# Fitting a minibinder to the charged surface of MraZ

How can a small protein hold on to a surface that is acidic in one place, basic in another and greasy in between? Charged side chains are already comfortable in water, so a binder must offer them well-placed partners while also fitting their nonpolar neighbours. That is the problem posed by this largely helical site on MraZ, a transcriptional regulator from Gammaproteobacteria.

Target sequence: MLFFRGINSINMDAKGRLAIPKRYRESIAEASENQLVATIDLHSPCLLIYTMDEWEVIERKLMSLPNMDPQARLVQRLLLGHASEMEMDGQGRVLLPSLLREHAKLEKEAILLGQGNKFELWSQEAWDASRPEMLDSASVGDVSESLSSLSL

The starting minibinder, 72 residues long: HMSRAELEARLAELRRQARPVRRRFHRQQQIAAEAHAAGDKALDRRAERRAKGYYKILQVLLKQIKAVKRQL

The two are predicted to dock like this:
């Protein structure tokens, strides 16, 4: 079972390539033969990056949602419509399409966050702006339902 | 019984077939999203139908890929 964690400062080159931190590369190769999928996040100004095997699970879940639910159709259009396949090369690099780079306003400095079954890719500016808000939300109990089911 | 090399070649071929199908599937979902935002209900419905068709083809390929991977 894949479980990515950690906050990584990374750099993107002028062509939109970035190197996946070395500690994740073996797991990605084993899980999906270096195939990844990037898409937008509906709630945060970041990109979501999955291994292809995990993305196939997400695709199946999305396509199983009720046909008549307008919210389900919206989520399908947005997540599947922005999905782009990537292949990690021999130096651990992937190429992000310009449409996705524009969505997340990615520049040279970026943050790659391991988040369980996926990564989040943030511009440095968006990450710095969002950290105070995320900490404030946690203190107000925005995640209380999840925490109440998790014995810490 | 297929050798490991034969299984790897089969897997590579299945993935080669799946890539354009998945791209078309994603593309039709993008078209549907754009049509929805523009209020073009006819194009939205057509794109949705095409996406479902590509997804059915993709599911067949993914099932075959999974079967080959289990032999590796």
């Amino acid at each position: 079972m894949l479980f990515f964690r950690g906050i990584n400062s990374i750099n993107m080159d002028a062509k939109g390539r970035l190197a996946i931190p070395k500690r994740y590369r073996e797991s990605i190769a084993e899980a999906s033969e270096n195939q990844l999928v990037a898409t937008i996040d509906l709630h945060s100004p970041c990109l979501l990056i999955y291994t292809m095997d995990e993305w196939e699970v997400i695709e199946r879940k999305l396509m199983s949602l009720p046909n008549m639910d307008p919210q389900a159709r919206l989520v399908q259009r947005l997540l599947l419509g922005h999905a782009s396949e990537m292949e990690m090369d021999g130096q651990g690099r992937v190429l992000l399409p310009s449409l996705l780079r524009e969505h997340a306003k990615l520049e040279k400095e970026a943050i790659l966050l391991g988040q369980g079954n996926k990564f989040e890719l943030w511009s440095q500016e968006a990450w710095d702006a969002s950290r105070p808000e995320m900490l404030d939300s946690a203190s107000v109990g925005d995640v209380s339902e999840s925490l109440s089911s998790l014995s810490l | 019984h297929m050798s490991r090399a034969e299984l790897e070649a089969r897997l590579a071929e299945l993935r080669r077939q799946a890539r354009p199908v998945r791209r078309r599937f994603h593309r039709q979902q993008q078209i549907a999203a754009e049509a929805h935002a523009a209020g073009d209900k006819a194009l939205d419905r057509r794109a949705e139908r095409r996406a479902k068709g590509y997804y059915k083809i993709l599911q067949v390929l993914l099932k075959q890929i999974k079967a080959v991977k289990r032999q590796l």

All structures and binding outcomes here are computed predictions, with nothing measured in a laboratory. The binder meets the target with two helices. Each trial makes one edit to the parent sequence, meaning the best design so far.

## 1. Binder position 25

Is methionine in place of Phe25 tolerated without loss of affinity?

Prediction: No, much of the computed affinity is lost.

Phe25, on the binder's first helix, rests against the target's Glu59, Met63 and Leu80. With methionine, the binder cannot be placed reliably on the target. Both side chains are hydrophobic, so the ring's breadth and rigidity probably matter.

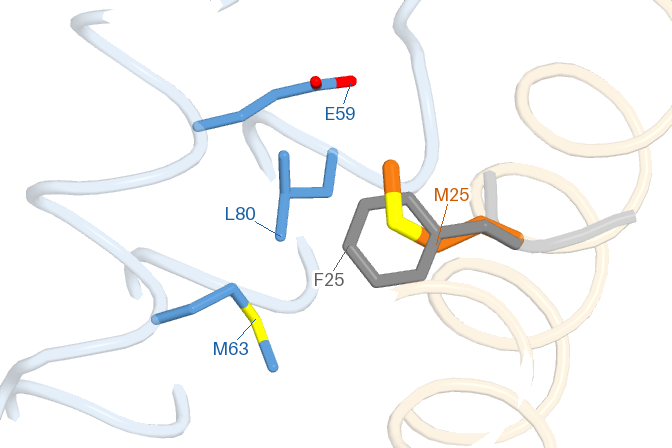
Methionine (orange) in place of Phe25 (gray), overlaid on the parent's pose, with target Glu59, Met63 and Leu80 in blue. Throughout, dashed lines are the polar contacts of just the one model drawn; the text follows the consensus of the predictions, so the two can differ.

## 2. Binder position 15

Could glutamate in place of Arg15 cost the binder some of its grip?

Prediction: Yes, the modelled grip loosens sharply.

Arg15, on the first helix, forms a salt bridge with the target's Glu33. The variant has no convincing bound arrangement, plausibly because reversing the charge turns attraction into repulsion.

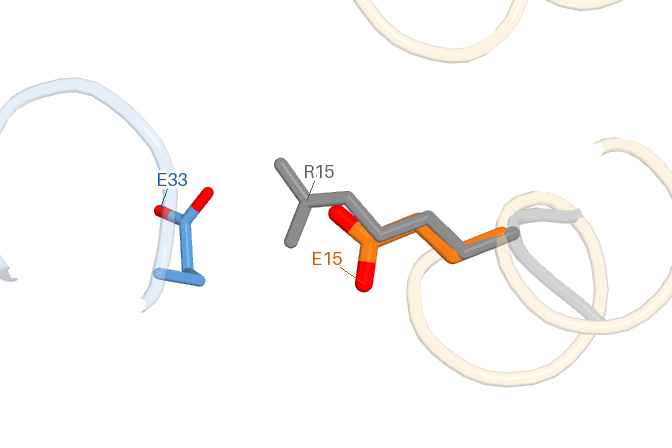
Glutamate in place of Arg15, overlaid on the parent's pose, with target Glu33.

## 3. Binder position 52

Does threonine in place of Lys52 impair binding?

Prediction: Yes, predicted binding is severely impaired.

Lys52, on the second helix, only grazes the target's Met63 and Asn67, yet with threonine the binder's placement becomes uncertain. Such faint contacts do not explain so large a loss.

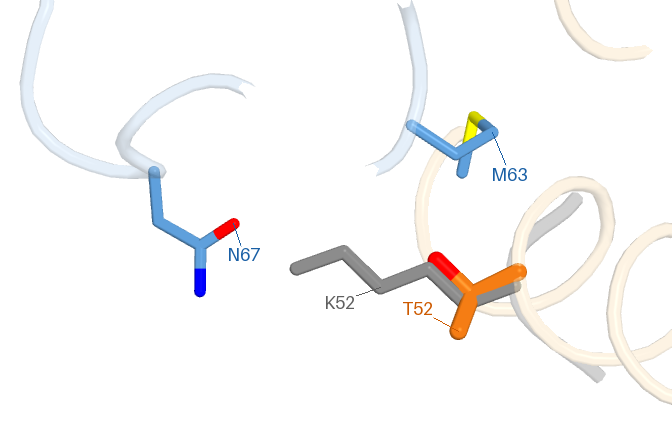
Threonine in place of Lys52, overlaid on the parent's pose, with target Met63 and Asn67.

## 4. Binder position 55

Is methionine in place of Tyr55 expected to enhance or reduce affinity?

Prediction: It is expected to reduce affinity greatly.

Tyr55, on the second helix, lies against the target's Met63, and the variant yields no trustworthy complex. Aromatic rings pair well with methionine's polarizable sulfur, and a flexible chain may be a poor substitute for that flat face.

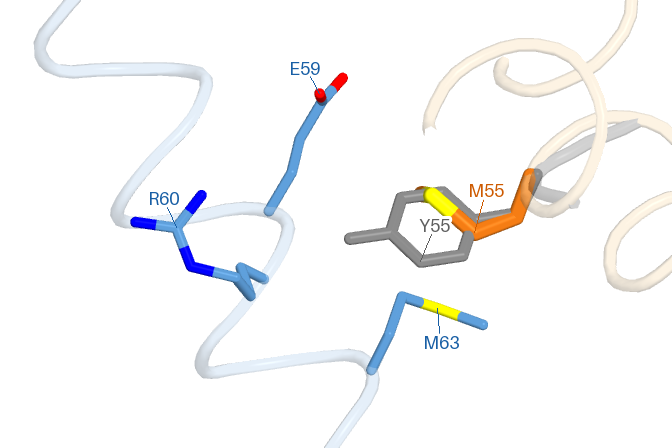
Methionine in place of Tyr55, overlaid on the parent's pose, with target Glu59, Arg60 and Met63.

## 5. Binder position 48

If you tried methionine in place of Glu48, what would you anticipate?

Prediction: A decline in computed binding.

Glu48, on the second helix, leans on the target's Arg73 and forms a salt bridge with it. Methionine merely brushes target Gln76. Elsewhere, binder Arg19 gains a bridge to target Glu33, while binder Ala32 leaves target Arg77. The missing charge pair at Arg73 is the likeliest cost.

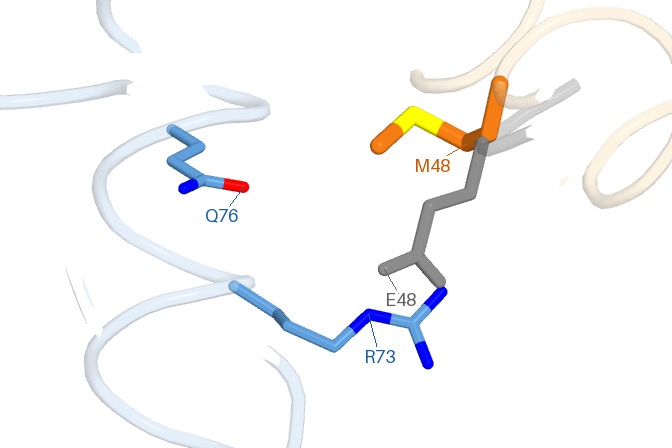
Methionine in place of Glu48, with target Arg73 and Gln76.

## 6. Binder position 22

Can the binder take tyrosine in place of Arg22 without losing affinity?

Prediction: No, predicted affinity falls steeply.

Arg22, on the first helix, touches the target's Met52 and Glu85 and forms salt bridges with its Glu56 and Glu59. With tyrosine, no dependable binding mode emerges. A neutral ring presumably leaves this acidic patch without its countercharge.

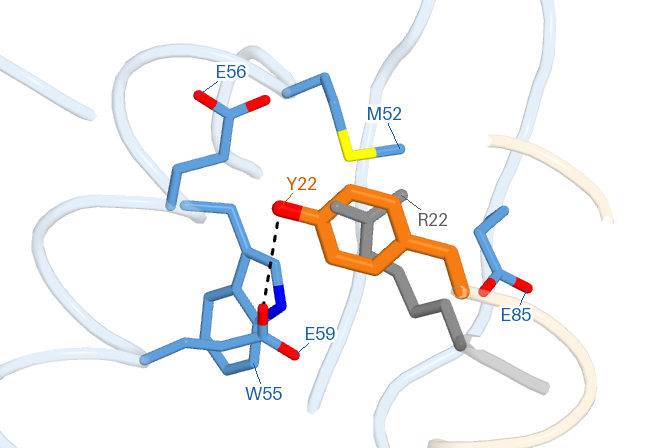
Tyrosine in place of Arg22, with target Met52, Trp55, Glu56, Glu59 and Glu85.

## 7. Binder position 62

Could isoleucine in place of Leu62 loosen the binder's grip?

Prediction: No, the modelled grip tightens.

Both isomers sit on the second helix against the target's Glu56. The differences appear elsewhere: binder Glu48 gains a salt bridge to target Arg77, binder Lys69 gains one to target Glu33, and binder His36 loses contact with Arg77. Branching nearer the backbone may subtly reseat the helices. The edit enters the parent sequence.

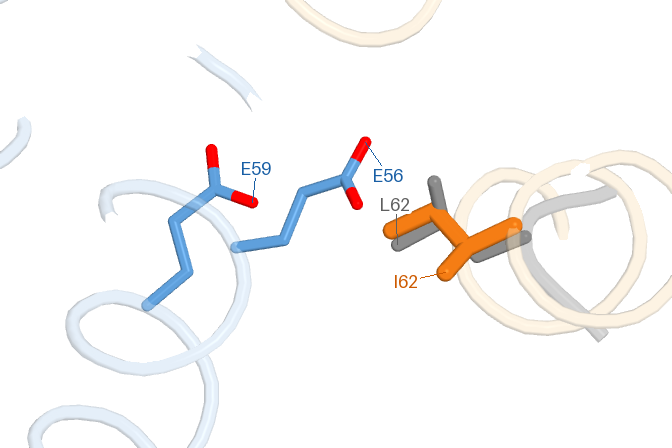
Isoleucine in place of Leu62, with target Glu56 and Glu59.

## 8. Binder position 62

Does tyrosine in place of Ile62 impair binding?

Prediction: Yes, computed binding suffers badly.

Tyrosine keeps the contact with target Glu56 and adds a hydrogen bond to target Glu59. However, binder Arg22 loses its salt bridges to those same glutamates, and binder His26 parts from target Leu80. The bulky ring seems to win its hydrogen bond at the expense of more valuable interactions.

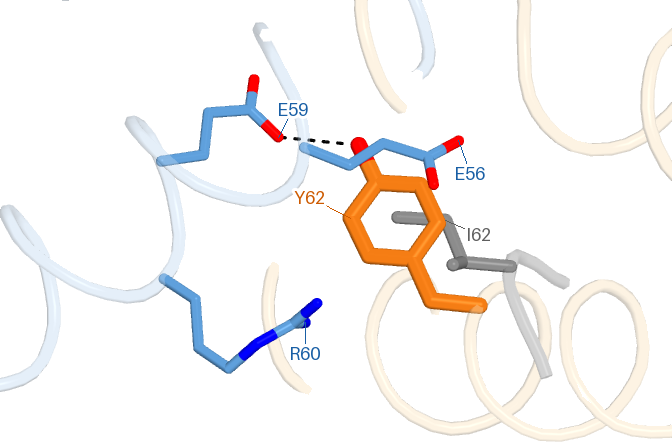
Tyrosine in place of Ile62, with target Glu56, Glu59 and Arg60.

## 9. Binder position 29

Should methionine in place of Gln29 raise or lower affinity?

Prediction: It is expected to raise affinity.

In the parent sequence, Gln29 on the first helix rests on the target's Leu80. Methionine keeps that contact and extends to target Gln76 and Arg77. Polar residues have carbon-rich stems too, and a long, flexible, nonpolar chain probably covers them well. Met29 joins Ile62 in the parent sequence.

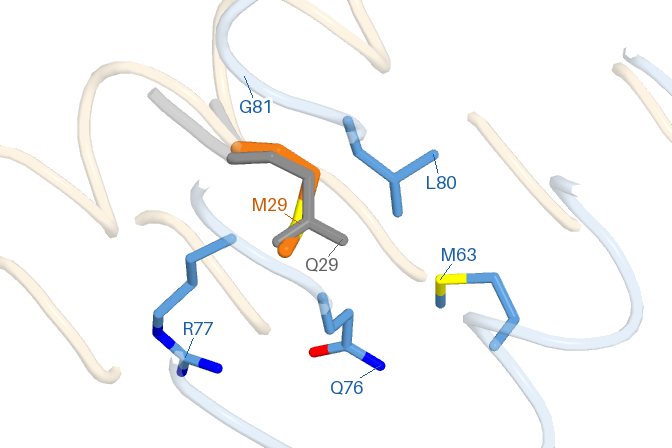
Methionine in place of Gln29, with target Met63, Gln76, Arg77, Leu80 and Gly81.

## 10. Binder position 19

What would you anticipate from lysine in place of Arg19?

Prediction: Essentially no change in modelled binding.

Arg19, on the first helix, skims the target's Gln35, while lysine skims its Glu85. The edit keeps the positive charge and trades one marginal contact for another, which fits a position at the rim. It is not carried forward.

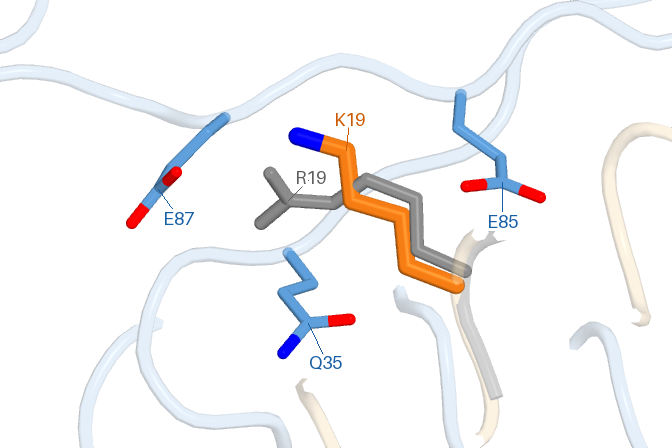
Lysine in place of Arg19, with target Gln35, Glu85 and Glu87.

## 11. Binder position 30

Is alanine in place of Gln30 tolerated without loss of affinity?

Prediction: Yes, with predicted affinity about the same.

Either residue, on the first helix, sits against the target's Gly81. Since alanine has only a methyl group to offer, the useful contact probably lies close to the backbone. With nothing gained, the parent sequence keeps Gln30.

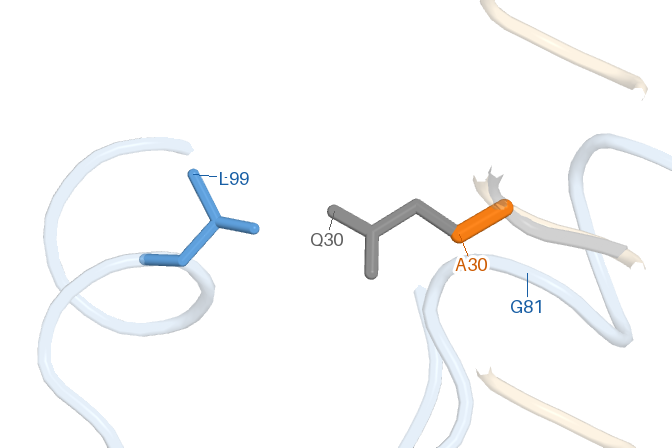
Alanine in place of Gln30, with target Gly81 and Leu99.

## 12. Binder position 22

Could tryptophan in place of Arg22 cost the binder some grip?

Prediction: Yes, the computed grip is far weaker.

Tryptophan spreads over the target's Val37, Met52, Trp55, Ala83, Ser84 and Glu85, and hydrogen bonds to its Glu59. That looks generous, but arginine's salt bridges to Glu56 and Glu59 are gone. Broader coverage apparently cannot replace charge complementarity here.

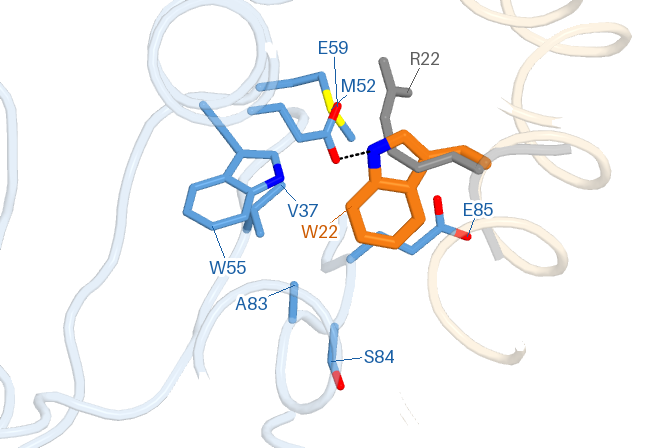
Tryptophan in place of Arg22, with target Val37, Met52, Trp55, Glu59, Ala83, Ser84 and Glu85.

## 13. Binder position 55

Does serine in place of Tyr55 impair binding?

Prediction: Yes, modelled binding is greatly impaired.

Serine retains a hydroxyl but scarcely reaches the target's Met63, where tyrosine rests. Taken with methionine in trial 4, this suggests that neither a hydroxyl nor hydrophobicity is enough without the ring.

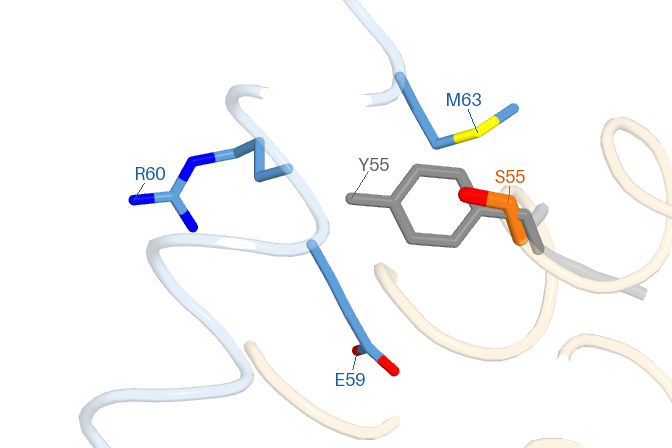
Serine in place of Tyr55, with target Glu59, Arg60 and Met63.

## 14. Binder position 52

With Ile62 and Met29 now in the binder, is threonine in place of Lys52 expected to enhance or reduce affinity?

Prediction: It is expected to do neither.

Lysine lightly touches the target's Met63 and Asn67, and threonine only Met63. The same edit is very costly in trial 3, so its effect depends on the surrounding sequence. Perhaps the improved interface absorbs a disturbance that the original cannot. Lys52 stays.

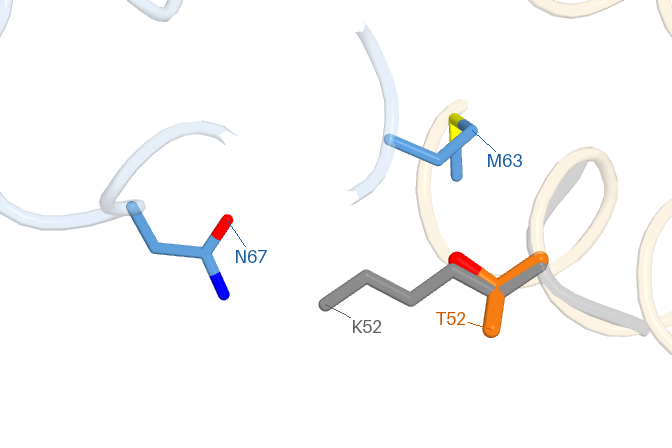
Threonine in place of Lys52, with target Met63 and Asn67.

## 15. Binder position 58

If you tried tyrosine in place of Leu58, what would you anticipate?

Prediction: A large decline in predicted binding.

Leu58, on the second helix, hardly meets the target's Glu59. Tyrosine hydrogen bonds to target Glu56, but binder Arg15 loses its bridges to target Asp53 and Glu56, and binder Leu11 leaves target Glu33. As in trial 8, a ring reaching into the acidic patch may upset existing pairings.

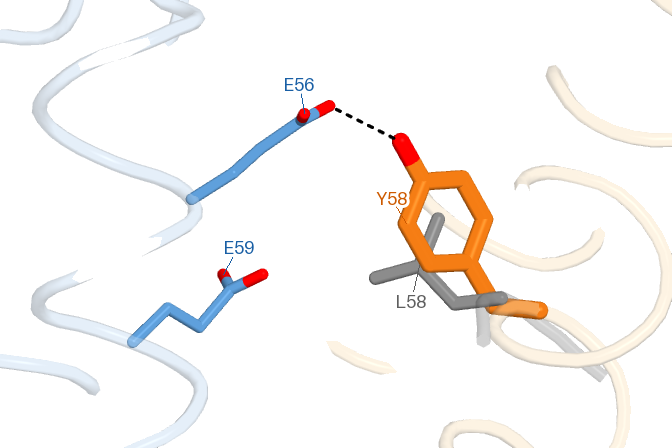
Tyrosine in place of Leu58, with target Glu56 and Glu59.

## 16. Binder position 15

Is isoleucine in place of Arg15 tolerated without loss of affinity?

Prediction: Yes, computed affinity is essentially unchanged.

In this parent sequence, Arg15 forms salt bridges with the target's Glu33, Asp53 and Glu56. Isoleucine gives these up and nestles against target Glu33 and Gln35. Positive charge thus seems dispensable here, and glutamate's cost in trial 2 may reflect repulsion or a more fragile starting design. Arg15 is retained.

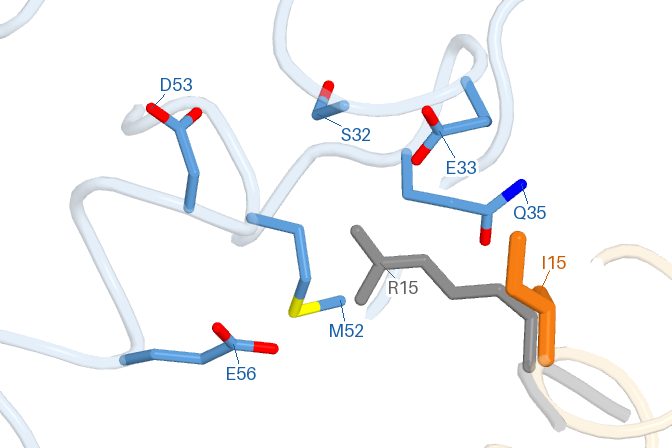
Isoleucine in place of Arg15, with target Ser32, Glu33, Gln35, Met52, Asp53 and Glu56.

## 17. Binder position 62

Could histidine in place of Ile62 weaken the binder's hold?

Prediction: Yes, the modelled hold weakens.

Histidine still lies against the target's Glu56 and adds a hydrogen bond to it, so the contacts alone do not explain the decline. Together with tyrosine's result, it suggests that a compact aliphatic side chain fits better than a polar ring.

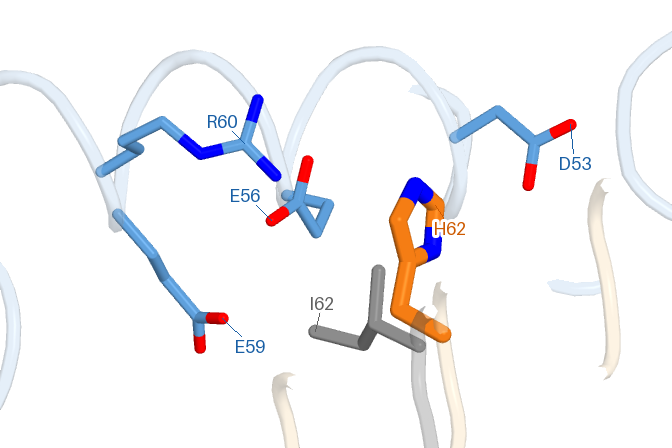
Histidine in place of Ile62, with target Asp53, Glu56, Glu59 and Arg60.

## 18. Binder position 22

Does methionine in place of Arg22 impair binding?

Prediction: Yes, predicted binding is far poorer.

Methionine mimics arginine's long stem, keeping contact with the target's Met52 and Glu85 and adding its Trp55. It cannot form salt bridges with target Glu56 and Glu59. Tyrosine, tryptophan and methionine all lack the positive charge, the most likely common cause of their losses.

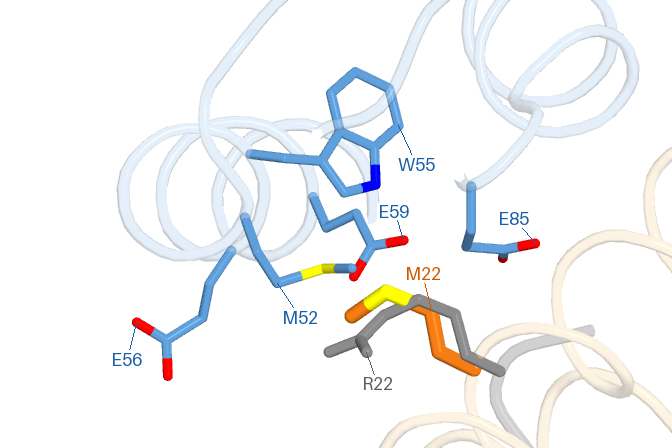
Methionine in place of Arg22, with target Met52, Trp55, Glu56, Glu59 and Glu85.

## 19. Binder position 29

Is threonine in place of Met29 expected to enhance or reduce affinity?

Prediction: It is expected to reduce affinity sharply.

Threonine still meets the target's Arg77 and Leu80 but no longer reaches its Gln76. It is shorter, more polar and less favorable in a helix than methionine, and any of these differences could contribute. Met29 stays.

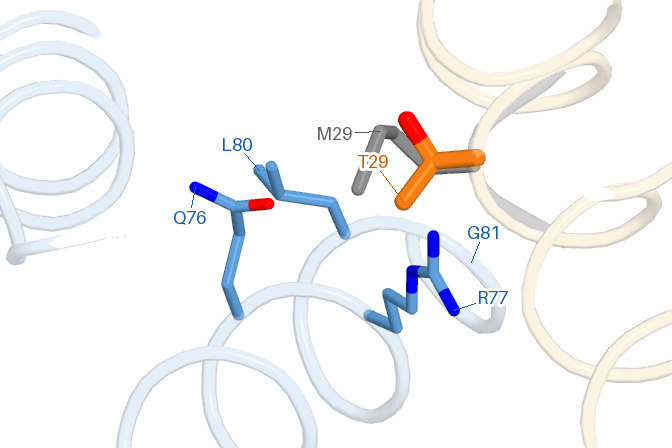
Threonine in place of Met29, with target Gln76, Arg77, Leu80 and Gly81.

## The resulting design

The best design carries isoleucine in place of Leu62 and methionine in place of Gln29. It is predicted to bind far better than the starting design, and its interface is modelled with confidence.

Final sequence: HMSRAELEARLAELRRQARPVRRRFHRQMQIAAEAHAAGDKALDRRAERRAKGYYKILQVLIKQIKAVKRQL

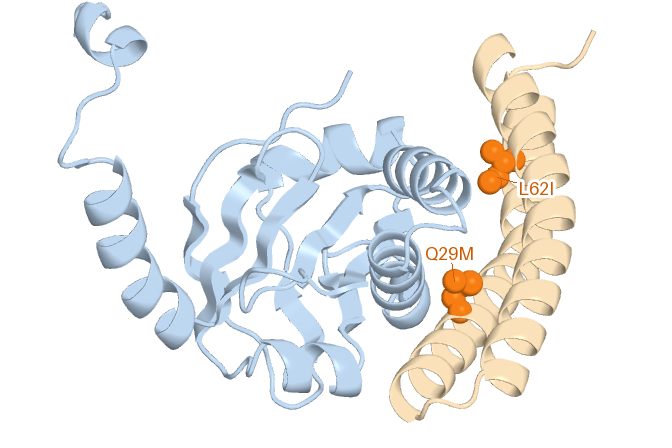
The whole final complex, with the target in pale blue, the binder in pale orange, and the changed side chains, Met29 and Ile62, as orange spheres.

## What MraZ wants from a binder

The predictions favor matching each charged region of the site with its opposite. Binder position 22 needs arginine, among the residues tried, facing the target's Glu56 and Glu59. Position 48 favors glutamate facing the target's Arg73 and Arg77. Binder Asp44 and Lys69 add salt bridges, and binder His26 hydrogen bonds to target Trp55 and Glu59, although no trial tests these positions.

Alongside the charges, the predictions favor particular shapes: aromatic rings at binder positions 25 and 55 against target Met63, a long nonpolar chain at 29 across target Gln76, Arg77 and Leu80, and compact isoleucine at 62 beside target Glu56. In the improved binder, positions 15, 19, 30 and 52 each accept the replacement tried.

The predictions argue against neutralizing binder positions 22 or 48, putting an acid at 15, removing the rings at 25 or 55, and shortening 29. They also disfavor polar rings at 58 or 62, where a new hydrogen bond to the target's acidic patch comes with weaker predicted binding overall.